The target is a cupin domain-containing protein from Streptomycetaceae, and the sequence shown may be a single domain of it. The site is a patch of loops and neighbouring strands that mixes hydrophobic, polar and charged residues. The binder is an antibody Fv.

Target sequence: MEIKDSGPAAGIDLTSFGSHGVRHVSIHRNAGPGTPSGPASPVVAVALMHLAPGGRLGRHQATIPQALTVVAGDGWVSGAEGRAVPITAGQAACWAAGEDHETWTDTGLTAVVVEAAEPHPTGLLGRAPVTEA

Starting Fv: VH: QVQLQQSGPRLVRPSQTLSLTCAISGDSISSGDYVLSWIRQSPSRGLEWLGRTFAFFSGSNYYAVSVKSRITVNPDTSRNQFTLQLNSVTPEDTALYYCARIFVGIRIDNYKDYWGQGTLVTVSS VL: QSALTQPASVSGSPGQSITISCTGTSSDIGLYNSVSWYQQHPDKAPKVLLYDVSQRASGVSSRFSGSKSGNTASLTISGLQAEDQADYHCSSNTLGGQRVFGGGTKLTVL

Modelled complex:
Amino acid sequence: MEIKDSGPAAGIDLTSFGSHGVRHVSIHRNAGPGTPSGPASPVVAVALMHLAPGGRLGRHQATIPQALTVVAGDGWVSGAEGRAVPITAGQAACWAAGEDHETWTDTGLTAVVVEAAEPHPTGLLGRAPVTEA
Amino acid sequence: QVQLQQSGPRLVRPSQTLSLTCAISGDSISSGDYVLSWIRQSPSRGLEWLGRTFAFFSGSNYYAVSVKSRITVNPDTSRNQFTLQLNSVTPEDTALYYCARIFVGIRIDNYKDYWGQGTLVTVSS
Amino acid sequence: QSALTQPASVSGSPGQSITISCTGTSSDIGLYNSVSWYQQHPDKAPKVLLYDVSQRASGVSSRFSGSKSGNTASLTISGLQAEDQADYHCSSNTLGGQRVFGGGTKLTVL
């Protein structure tokens, strides 16, 4: 058994998309085509996001479906419509492929991010998003 | 060194399908940090984004509203290339077409985009 | 027809600084921190200079800087050099997974 660090110190600063106060810790990432699962791999990436008080993961497009599950703290998320929705520990924000999204916090937030075809199989945060083309 | 090499016809008749190919060397098209895009340029409209695909994950295509009903972008991982198909072309589709490999990753180092050399396509009888 | 508005041309002398504006709306530049700037020399493909408003691409000189305020982004080129003579294009994300470009600005170095 080996114990590894996954706290903020193990991560890197995420400054893309106008982000600040965000530490990104990669847990798992498949290498793309040629992975054991191939193009239909159920999981592409798993990461921890550590947002400091006042931190913001700036608005950007999801390349694949993703879920951000809050494990500590609280904050706000938005999707394609840009409307701020409160989120707290025990809740997840689920975004479709190509959906704009943003996460921020006044007080601090830690979340697990899964990028996959089905990143959160038990459903969506509170309400299902509109699925029209 | 990553390079994008374009190929395809330079003259297409109205109502036909425009097909262009972009071959990538020096890296896999299936990188999780890049999307594969088509952009065109004309004197009257300047640069115009047409659409993109993410070859790492099927079903990740996005297209410009202006061409959404006529466009398809397809990755071909076995040949390390991707294609543009634009159906039912008109003279307004005459432009210099570029393929591009655009960084979309979250890493904070080495941001660089890669563009093909451009293909001037004329739509005319 | 450009979704973003740029001046058609700007000029400056070697060693001077110039600024190129890019004006959009609250649905693009005002909403996203995704402004990119491209340099295009004659008969060449565009080359990215800046992304995410103010971040320099790999190998780009610190003479190029970017900012935004409200719905307007700006590219500033300090210490103008003859090689800076080119067309400059801005772009931004916008609603619905779309990306839009400005009409382009021709920079002349006198």
């Amino acid at each position: 058994m080996e114990i590894k660090d996954s706290g903020p110190a193990a991560g890197i600063d995420l400054t893309s998309f106008g982000s600040h106060g965000v530490r990104h810790v990669s847990i798992h990432r498949n290498a793309g085509p040629g992975t054991p699962s191939g193009p239909a791999s159920p999981v592409v990436a798993v990461a921890l996001m550590h947002l400091a008080p006042g931190g913001r993961l700036g608005r950007h497009q999801a390349t694949i479906p993703q879920a951000l599950t809050v494990v500590a703290g609280d904050g706000w998320v938005s999707g394609a419509e840009g409307r701020a929705v409160p989120i707290t520990a025990g809740q997840a924000a689920c975004w479709a492929a190509g959906e704009d999204h943003e996460t921020w916090t006044d007080t601090g937030l830690t979340a697990v991010v899964v990028e996959a075809a089905e990143p959160h199989p038990t459903g969506l945060l509170g309400r299902a998003p509109v699925t029209e083309a | 060194q990553v390079q994008l090499q374009q190929s395809g016809p330079r003259l297409v008749r109205p109502s036909q399908t425009l097909s262009l190919t972009c071959a990538i060397s020096g890296d896999s098209i299936s990188s999780g940090d890049y999307v594969l895009s088509w952009i065109r340029q004309s004197p009257s409209r300047g640069l115009e984004w047409l659409g993109r695909t993410f070859a790492f994950f099927s079903g990740s295509n996005y297209y410009a509203v202006s061409v959404k009903s006529r466009i398809t972008v397809n990755p071909d991982t076995s040949r390390n290339q991707f294609t543009l198909q634009l159906n039912s072309v008109t003279p307004e589709d005459t432009a210099l077409y570029y393929c591009a490999r655009i960084f979309v990753g979250i890493r904070i180092d080495n941001y660089k985009d890669y563009w093909g050399q451009g293909t001037l396509v004329t739509v005319s009888s | 027809q450009s979704a973003l508005t740029q001046p058609a041309s700007v000029s400056g002398s070697p060693g001077q600084s110039i600024t190129i504006s890019c004006t959009g709306t609250s649905s693009d530049i005002g909403l996203y921190n995704s402004v990119s700037w491209y340099q295009q020399h004659p008969d060449k493909a565009p080359k990215v200079l800046l992304y995410d408003v103010s971040q320099r691409a790999s190998g780009v000189s610190s003479r190029f800087s970017g900012s935004k305020s409200g719905n307007t982004a700006s590219l500033t080129i300090s210490g103008l050099q003859a090689e800076d003579q080119a067309d400059y294009h801005c772009s931004s994300n916008t609603l619905g997974g779309q990306r839009v470009f400005g009409g382009g600005t021709k920079l002349t170095v006198l």

Nothing here is measured: every structure and outcome is a computer prediction. Binder residues are marked HC (heavy chain) or LC (light chain), and unmarked residues belong to the target. Numbering runs sequentially along each chain. Each round modifies the current lead, initially the starting Fv, and is compared with it.

## Round 1

The HC swaps are F to L at position 54 and F to S at position 57, both in CDR-H2. HC F54 rests against T63 and I64, while HC F57 covers I64, P65 and A117.

Predicted affinity falls, and the variant cannot be placed reliably on the target. Losing both rings probably leaves this largely hydrophobic patch poorly covered.

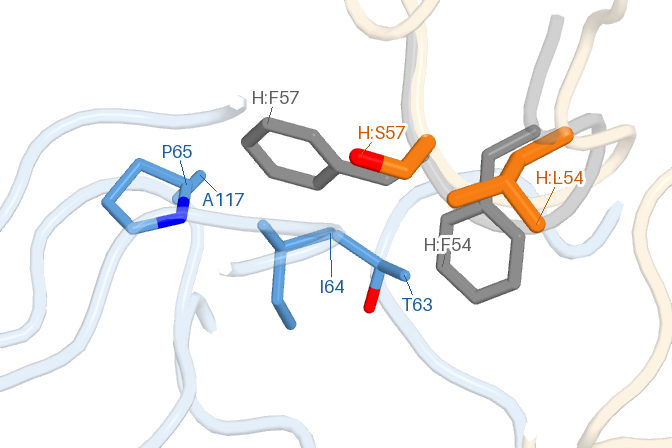
HC F to L at position 54 and F to S at position 57, with old side chains gray, new ones orange, and target T63, I64, P65 and A117 blue. The close-ups each come from a single predicted structure, whose polar contacts are dashed; the discussion ignores those that don't recur across predictions.

## Round 2

This round makes HC V to R at position 35 (CDR-H1) and I to R at position 108 (CDR-H3). The valine grazes T63, and the isoleucine lies against T15.

The result is a fall in predicted affinity, with no dependable pose. Long, charged side chains may fit badly where compact hydrophobic ones sit.

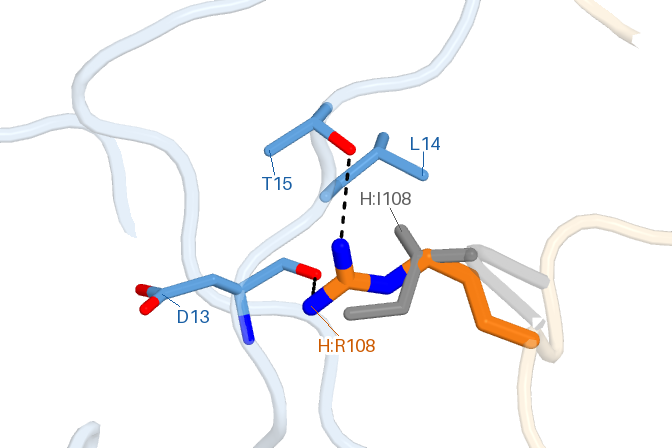
HC I to R at position 108, near target D13, L14 and T15.

## Round 3

HC F to L at position 54 now comes with F to N at position 57. Together, the original rings span T63, I64, P65 and A117.

Again predicted affinity falls and the binding geometry is uncertain. Asparagine, like serine, is small and polar, and is likely a poor partner for nonpolar side chains.

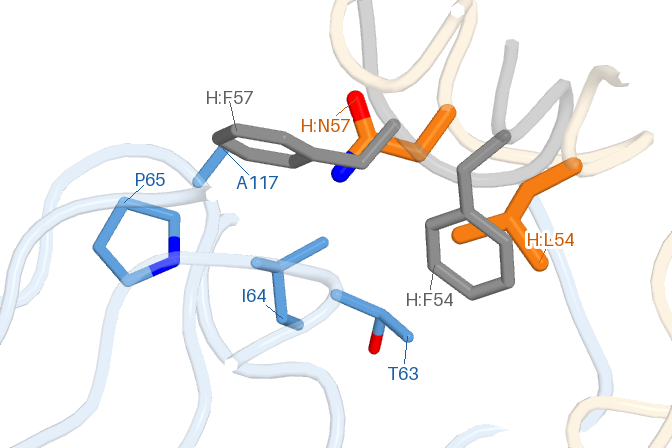
HC F to L at position 54 and F to N at position 57, facing target T63, I64, P65 and A117.

## Round 4

CDR-L3 takes two swaps, LC T to A at position 94 and Q to S at position 98. The threonine has no stable target contact, and the glutamine only brushes Q61.

Predicted affinity rises, and this variant becomes the current lead. LC A94 also lacks a stable contact and LC S98 still brushes Q61, so the contacts do not explain the gain.

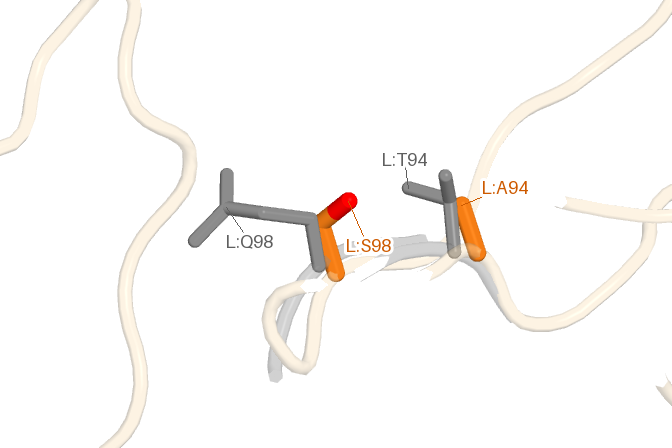
LC T to A at position 94 and Q to S at position 98, with no target residue near enough to draw.

## Round 5

HC D to E at position 33 (CDR-H1) is paired with F to L at position 54. HC D33 forms a salt bridge with R29, and HC F54 sits on T63 and I64.

Predicted affinity holds about level, so the current lead stays. Both new residues touch the same partners only lightly. Leucine seems tolerable here, which points to HC position 57 as the likelier problem in rounds 1 and 3, although this round's swaps could offset each other.

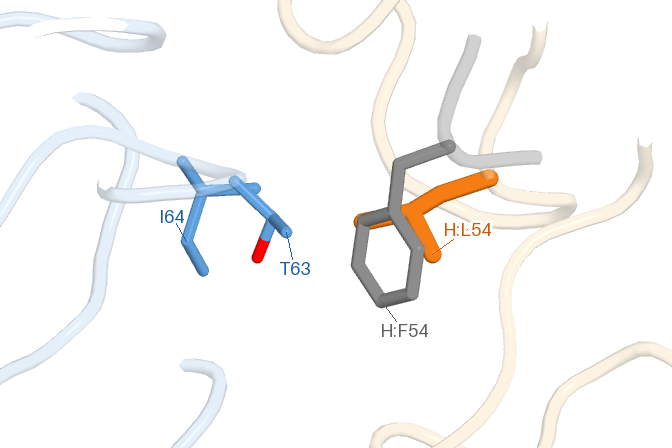
HC F to L at position 54, beside target T63 and I64.

## Round 6

The swaps are HC F to W at position 57 and G to Y at position 105 (CDR-H3). HC F57 contacts I64, P65 and A117, and the backbone of HC G105 hydrogen-bonds to S16.

Predicted affinity drops. Tryptophan keeps the same partners, while tyrosine leans on R29 and hydrogen-bonds to it instead of S16. The larger ring may fit the patch less well, or the loop may need glycine's flexibility.

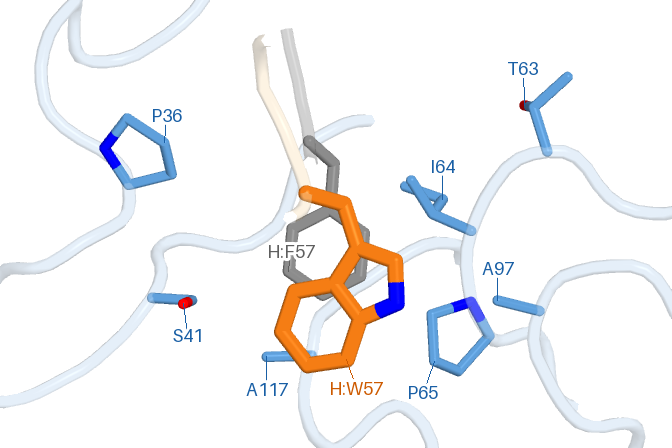
HC F to W at position 57, among target residues including I64, P65 and A117.

## Round 7

The HC receives F to R at both positions 54 and 57, replacing the rings over T63, I64, P65 and A117.

The fall in predicted affinity is large, and no trustworthy pose emerges. Burying two positive charges on an uncharged patch would probably cost hydration with little in return.

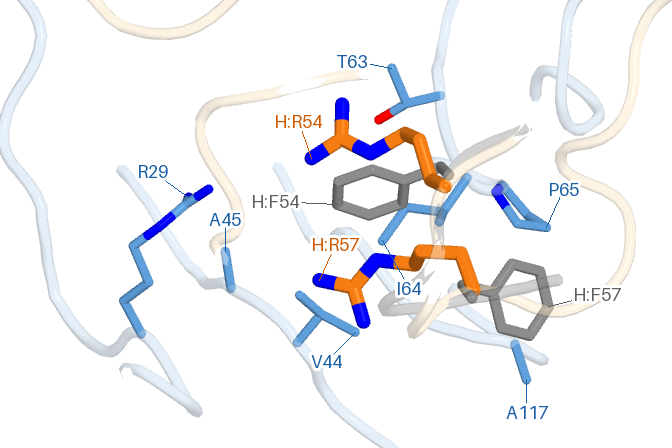
HC F to R at positions 54 and 57, laid onto the earlier design's pose near target T63, I64, P65 and A117.

## Round 8

HC R to G at position 52 (CDR-H2) accompanies LC L to V at position 31 (CDR-L1). The arginine hydrogen-bonds to Q61, and the leucine lies along R59.

Predicted affinity falls, and the variant's placement is unclear. Glycine cannot supply a side-chain hydrogen bond and valine has less reach than leucine, so either swap could be responsible.

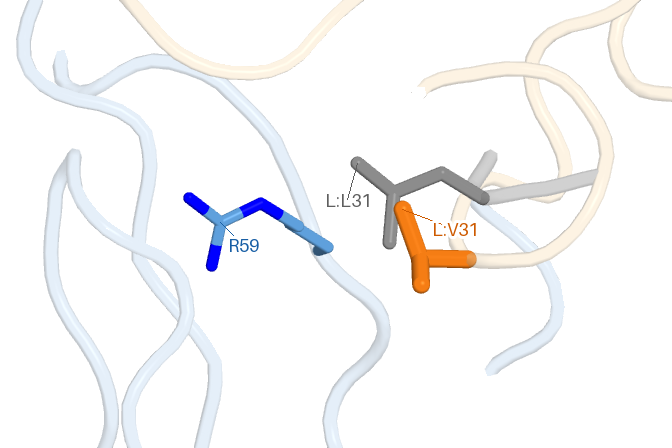
LC L to V at position 31, next to target R59.

## Round 9

Both swaps lie in CDR-H2: HC F to I at position 57 and G to V at position 59. The ring covers I64, P65 and A117, while the glycine just reaches A97.

This pair lowers predicted affinity and leaves the pose unresolved. Hydrophobicity without a flat ring may be insufficient at HC position 57, or valine may strain the loop.

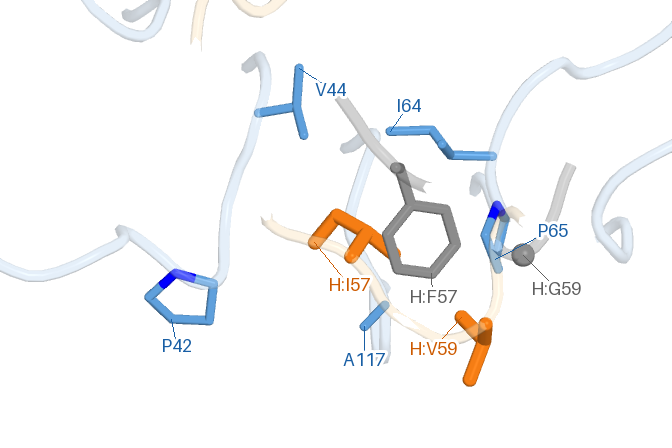
HC F to I at position 57 and G to V at position 59, with target V44, I64, P65 and A117.

## Round 10

HC D to E at position 33 is combined with LC Q to K at position 55 (CDR-L2). HC D33 pairs with the charge of R29, whereas LC Q55 has no lasting target contact.

Predicted affinity rises sharply, and both swaps join those of round 4 in the current lead. LC K55 hydrogen-bonds to the side chain and backbone of T15, and HC E33 lets go of R29. The pose shifts: HC R52 gains a hydrogen bond to the G98 backbone, LC Y32 gains one to R59, HC F54 leaves I64, and HC R107 nears the like-charged R29. Lysine, a long hydrogen-bond donor, plausibly anchors the T15 loop, but neither swap is tested alone.

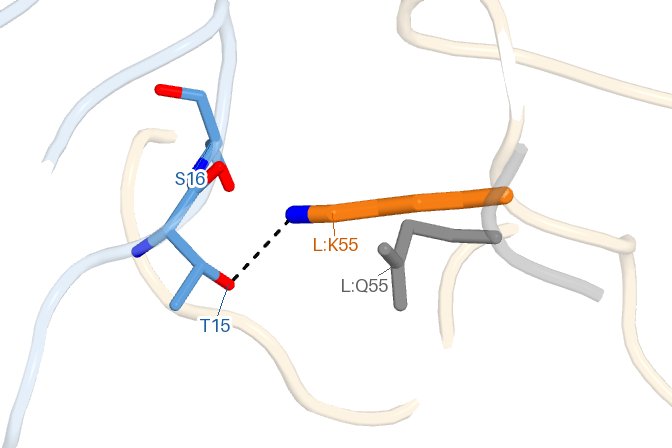
LC Q to K at position 55, beside target T15 and S16.

## Round 11

The HC swaps are F to P at position 56 and F to I at position 57. In the current lead, HC F56 skims I64 and HC F57 covers I64, P65, A97 and A117.

A steep fall in predicted affinity follows. Proline lightly touches A40, S41 and V44, and isoleucine meets V44, I64 and A117. The Fv moves, and HC R52 and HC Y62 lose their hydrogen bonds to the G98 backbone, perhaps because CDR-H2 is reshaped.

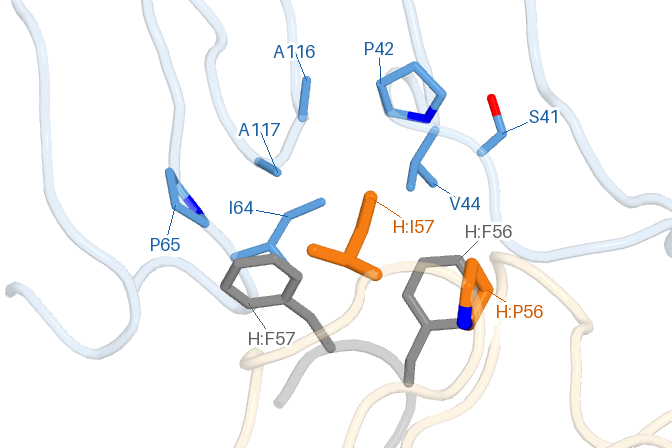
HC F to P at position 56 and F to I at position 57, near target S41, V44, I64, P65 and A117.

## Round 12

HC F to L at position 54 comes with LC Y to S at position 32 (CDR-L1). HC F54 rests on T63, while LC Y32 lies against R59 and D100 and hydrogen-bonds to both.

Predicted affinity falls a long way. Leucine retains T63, but serine holds no stable contact, and in the altered pose HC R52 loses its bonds to Q61 and G98. Given round 5, the missing tyrosine is the likelier cause: serine has a hydroxyl but lacks the ring and the reach.

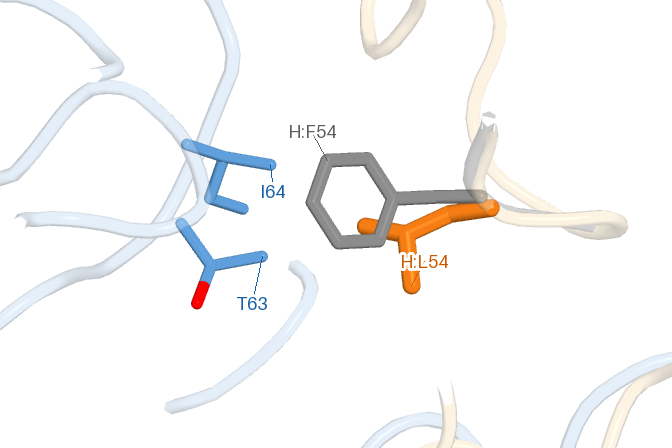
HC F to L at position 54 near target T63 and I64, with the old binder laid onto the new pose.

## Round 13

This round makes HC G to L at position 32 (CDR-H1) and I to L at position 106 (CDR-H3). The glycine has no persistent contact, and the isoleucine nestles against L14, F17 and H60.

Predicted affinity drops sharply. HC L106 keeps those partners and adds a backbone hydrogen bond to S16, while HC L32 meets R29 and V44. However, the Fv shifts, breaking the bonds from HC R52 to G98 and LC Y32 to R59. The added bulk may push it out of a better arrangement.

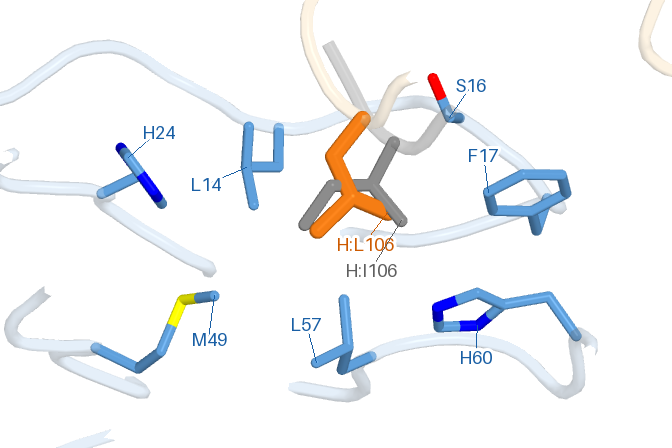
HC I to L at position 106, among target L14, S16, F17 and H60.

## Round 14

The swaps are HC R to N at position 52 and LC K to N at position 55. The arginine hydrogen-bonds to Q61 and the G98 backbone, and the lysine to T15.

The loss of predicted affinity is large. Neither asparagine keeps a stable contact. Although it can donate hydrogen bonds, asparagine is probably too short to span these gaps.

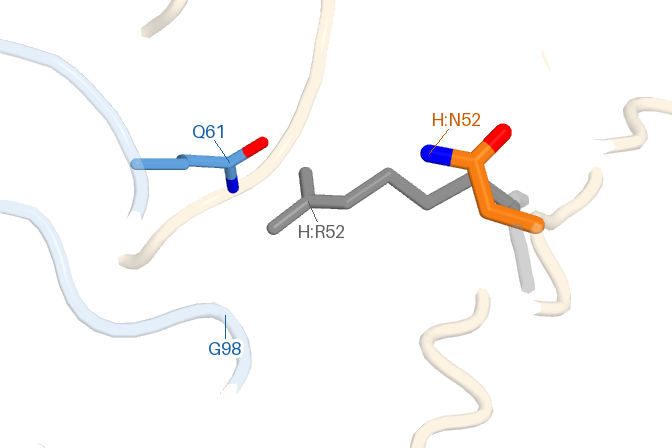
HC R to N at position 52, with target Q61 and G98.

## Round 15

The LC takes Y to T at position 32 and L to D at position 95 (CDR-L3). The tyrosine engages R59 and D100, and the leucine rests against E81.

Predicted affinity falls steeply. Threonine only grazes R59, aspartate sits near the equally negative D100, and the shifted pose costs HC R52 its bonds to Q61 and G98. Loss of the ring and charge repulsion may both contribute.

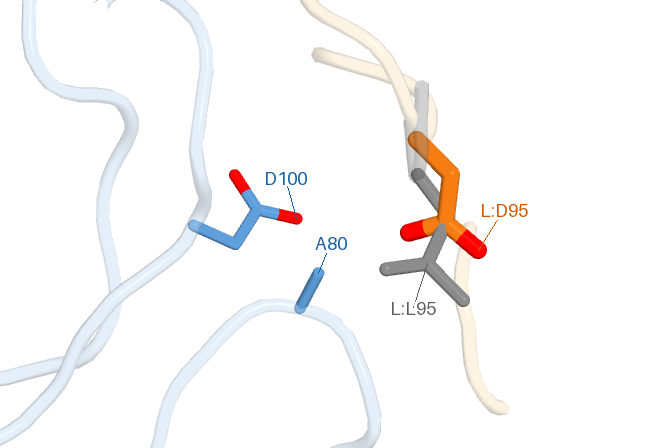
LC L to D at position 95 near target A80 and D100, with the old binder laid onto the new pose.

## Round 16

HC F to Y at position 57 is paired with LC L to V at position 31. The phenylalanine covers I64, P65, A97 and A117, and the leucine contacts R59.

Predicted affinity falls heavily despite the conservative swaps. Tyrosine keeps the same partners, but valine scarcely reaches R59. As the pose moves, the bonds from HC R52 to G98 and LC Y32 to R59 disappear. Weaker packing on R59 or an awkward hydroxyl on the nonpolar patch could explain this.

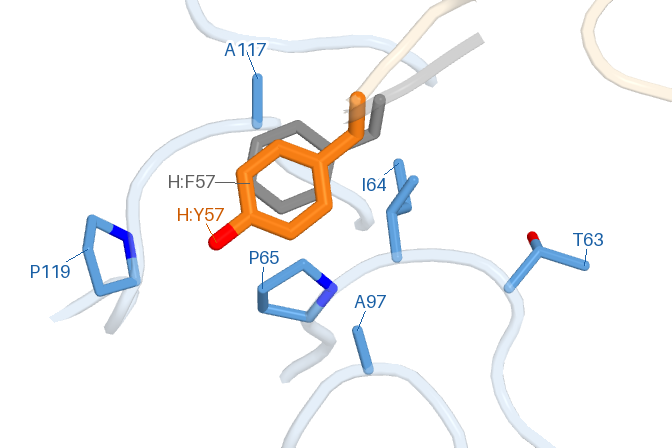
HC F to Y at position 57, facing target I64, P65, A97 and A117.

## Round 17

HC R to A at position 107 (CDR-H3) accompanies LC S to G at position 34 (CDR-L1). The arginine lies against R29, another positive residue, and the serine lightly touches F17.

There is a large fall in predicted affinity, with no reliable pose to inspect. The arginine's packing may outweigh its repulsion, or glycine may loosen CDR-L1.

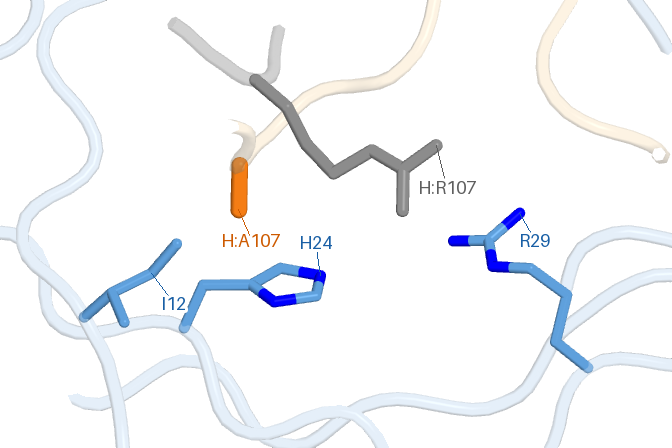
HC R to A at position 107, near target I12, H24 and R29.

## The best design

The round 10 variant ranks highest, with predicted affinity far above the start and an interface modelled with moderate confidence. It carries HC D to E at position 33, plus LC Q to K at position 55, T to A at position 94 and Q to S at position 98.

Final Fv: VH: QVQLQQSGPRLVRPSQTLSLTCAISGDSISSGEYVLSWIRQSPSRGLEWLGRTFAFFSGSNYYAVSVKSRITVNPDTSRNQFTLQLNSVTPEDTALYYCARIFVGIRIDNYKDYWGQGTLVTVSS VL: QSALTQPASVSGSPGQSITISCTGTSSDIGLYNSVSWYQQHPDKAPKVLLYDVSKRASGVSSRFSGSKSGNTASLTISGLQAEDQADYHCSSNALGGSRVFGGGTKLTVL

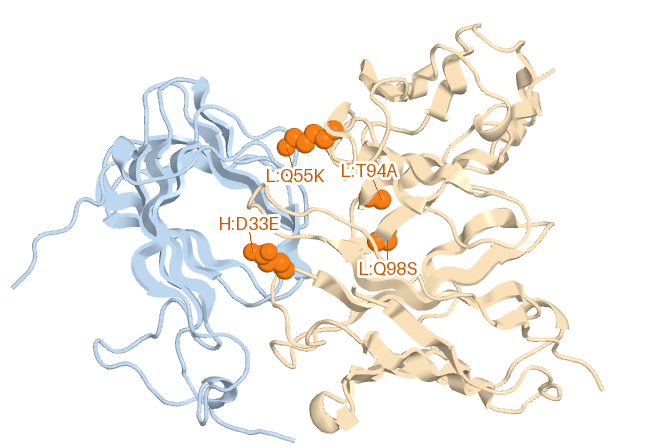
The whole final complex, with the target pale blue, the binder pale orange and side chains that differ from the start as orange spheres.

## What this target wants

The predictions favor nonpolar cover over two patches. Phenylalanine at HC position 57 suits I64, P65, A97 and A117, and every variant replacing it ranks lower, even with another aromatic. HC I106 occupies the second patch, L14, F17 and H60. HC position 54, over T63, appears able to take phenylalanine or leucine.

Around these patches, the predictions favor hydrogen-bonding side chains with reach: HC R52 for Q61 and G98, LC Y32 for R59 and D100, and LC K55 for T15. HC Y62 and LC D52 add bonds to the target backbone, while LC L31, LC L95 and HC R107 supply packing.

They disfavor polar or charged residues on the I64 patch, shorter side chains at the hydrogen-bonding positions, an acid near D100, and bulk in place of the HC glycines at positions 32, 59 and 105. Because all swaps come in pairs, these preferences are inferences. Overall, the predictions favor preserving the whole contact network, since a variant can keep its local contacts and still lose hydrogen bonds elsewhere.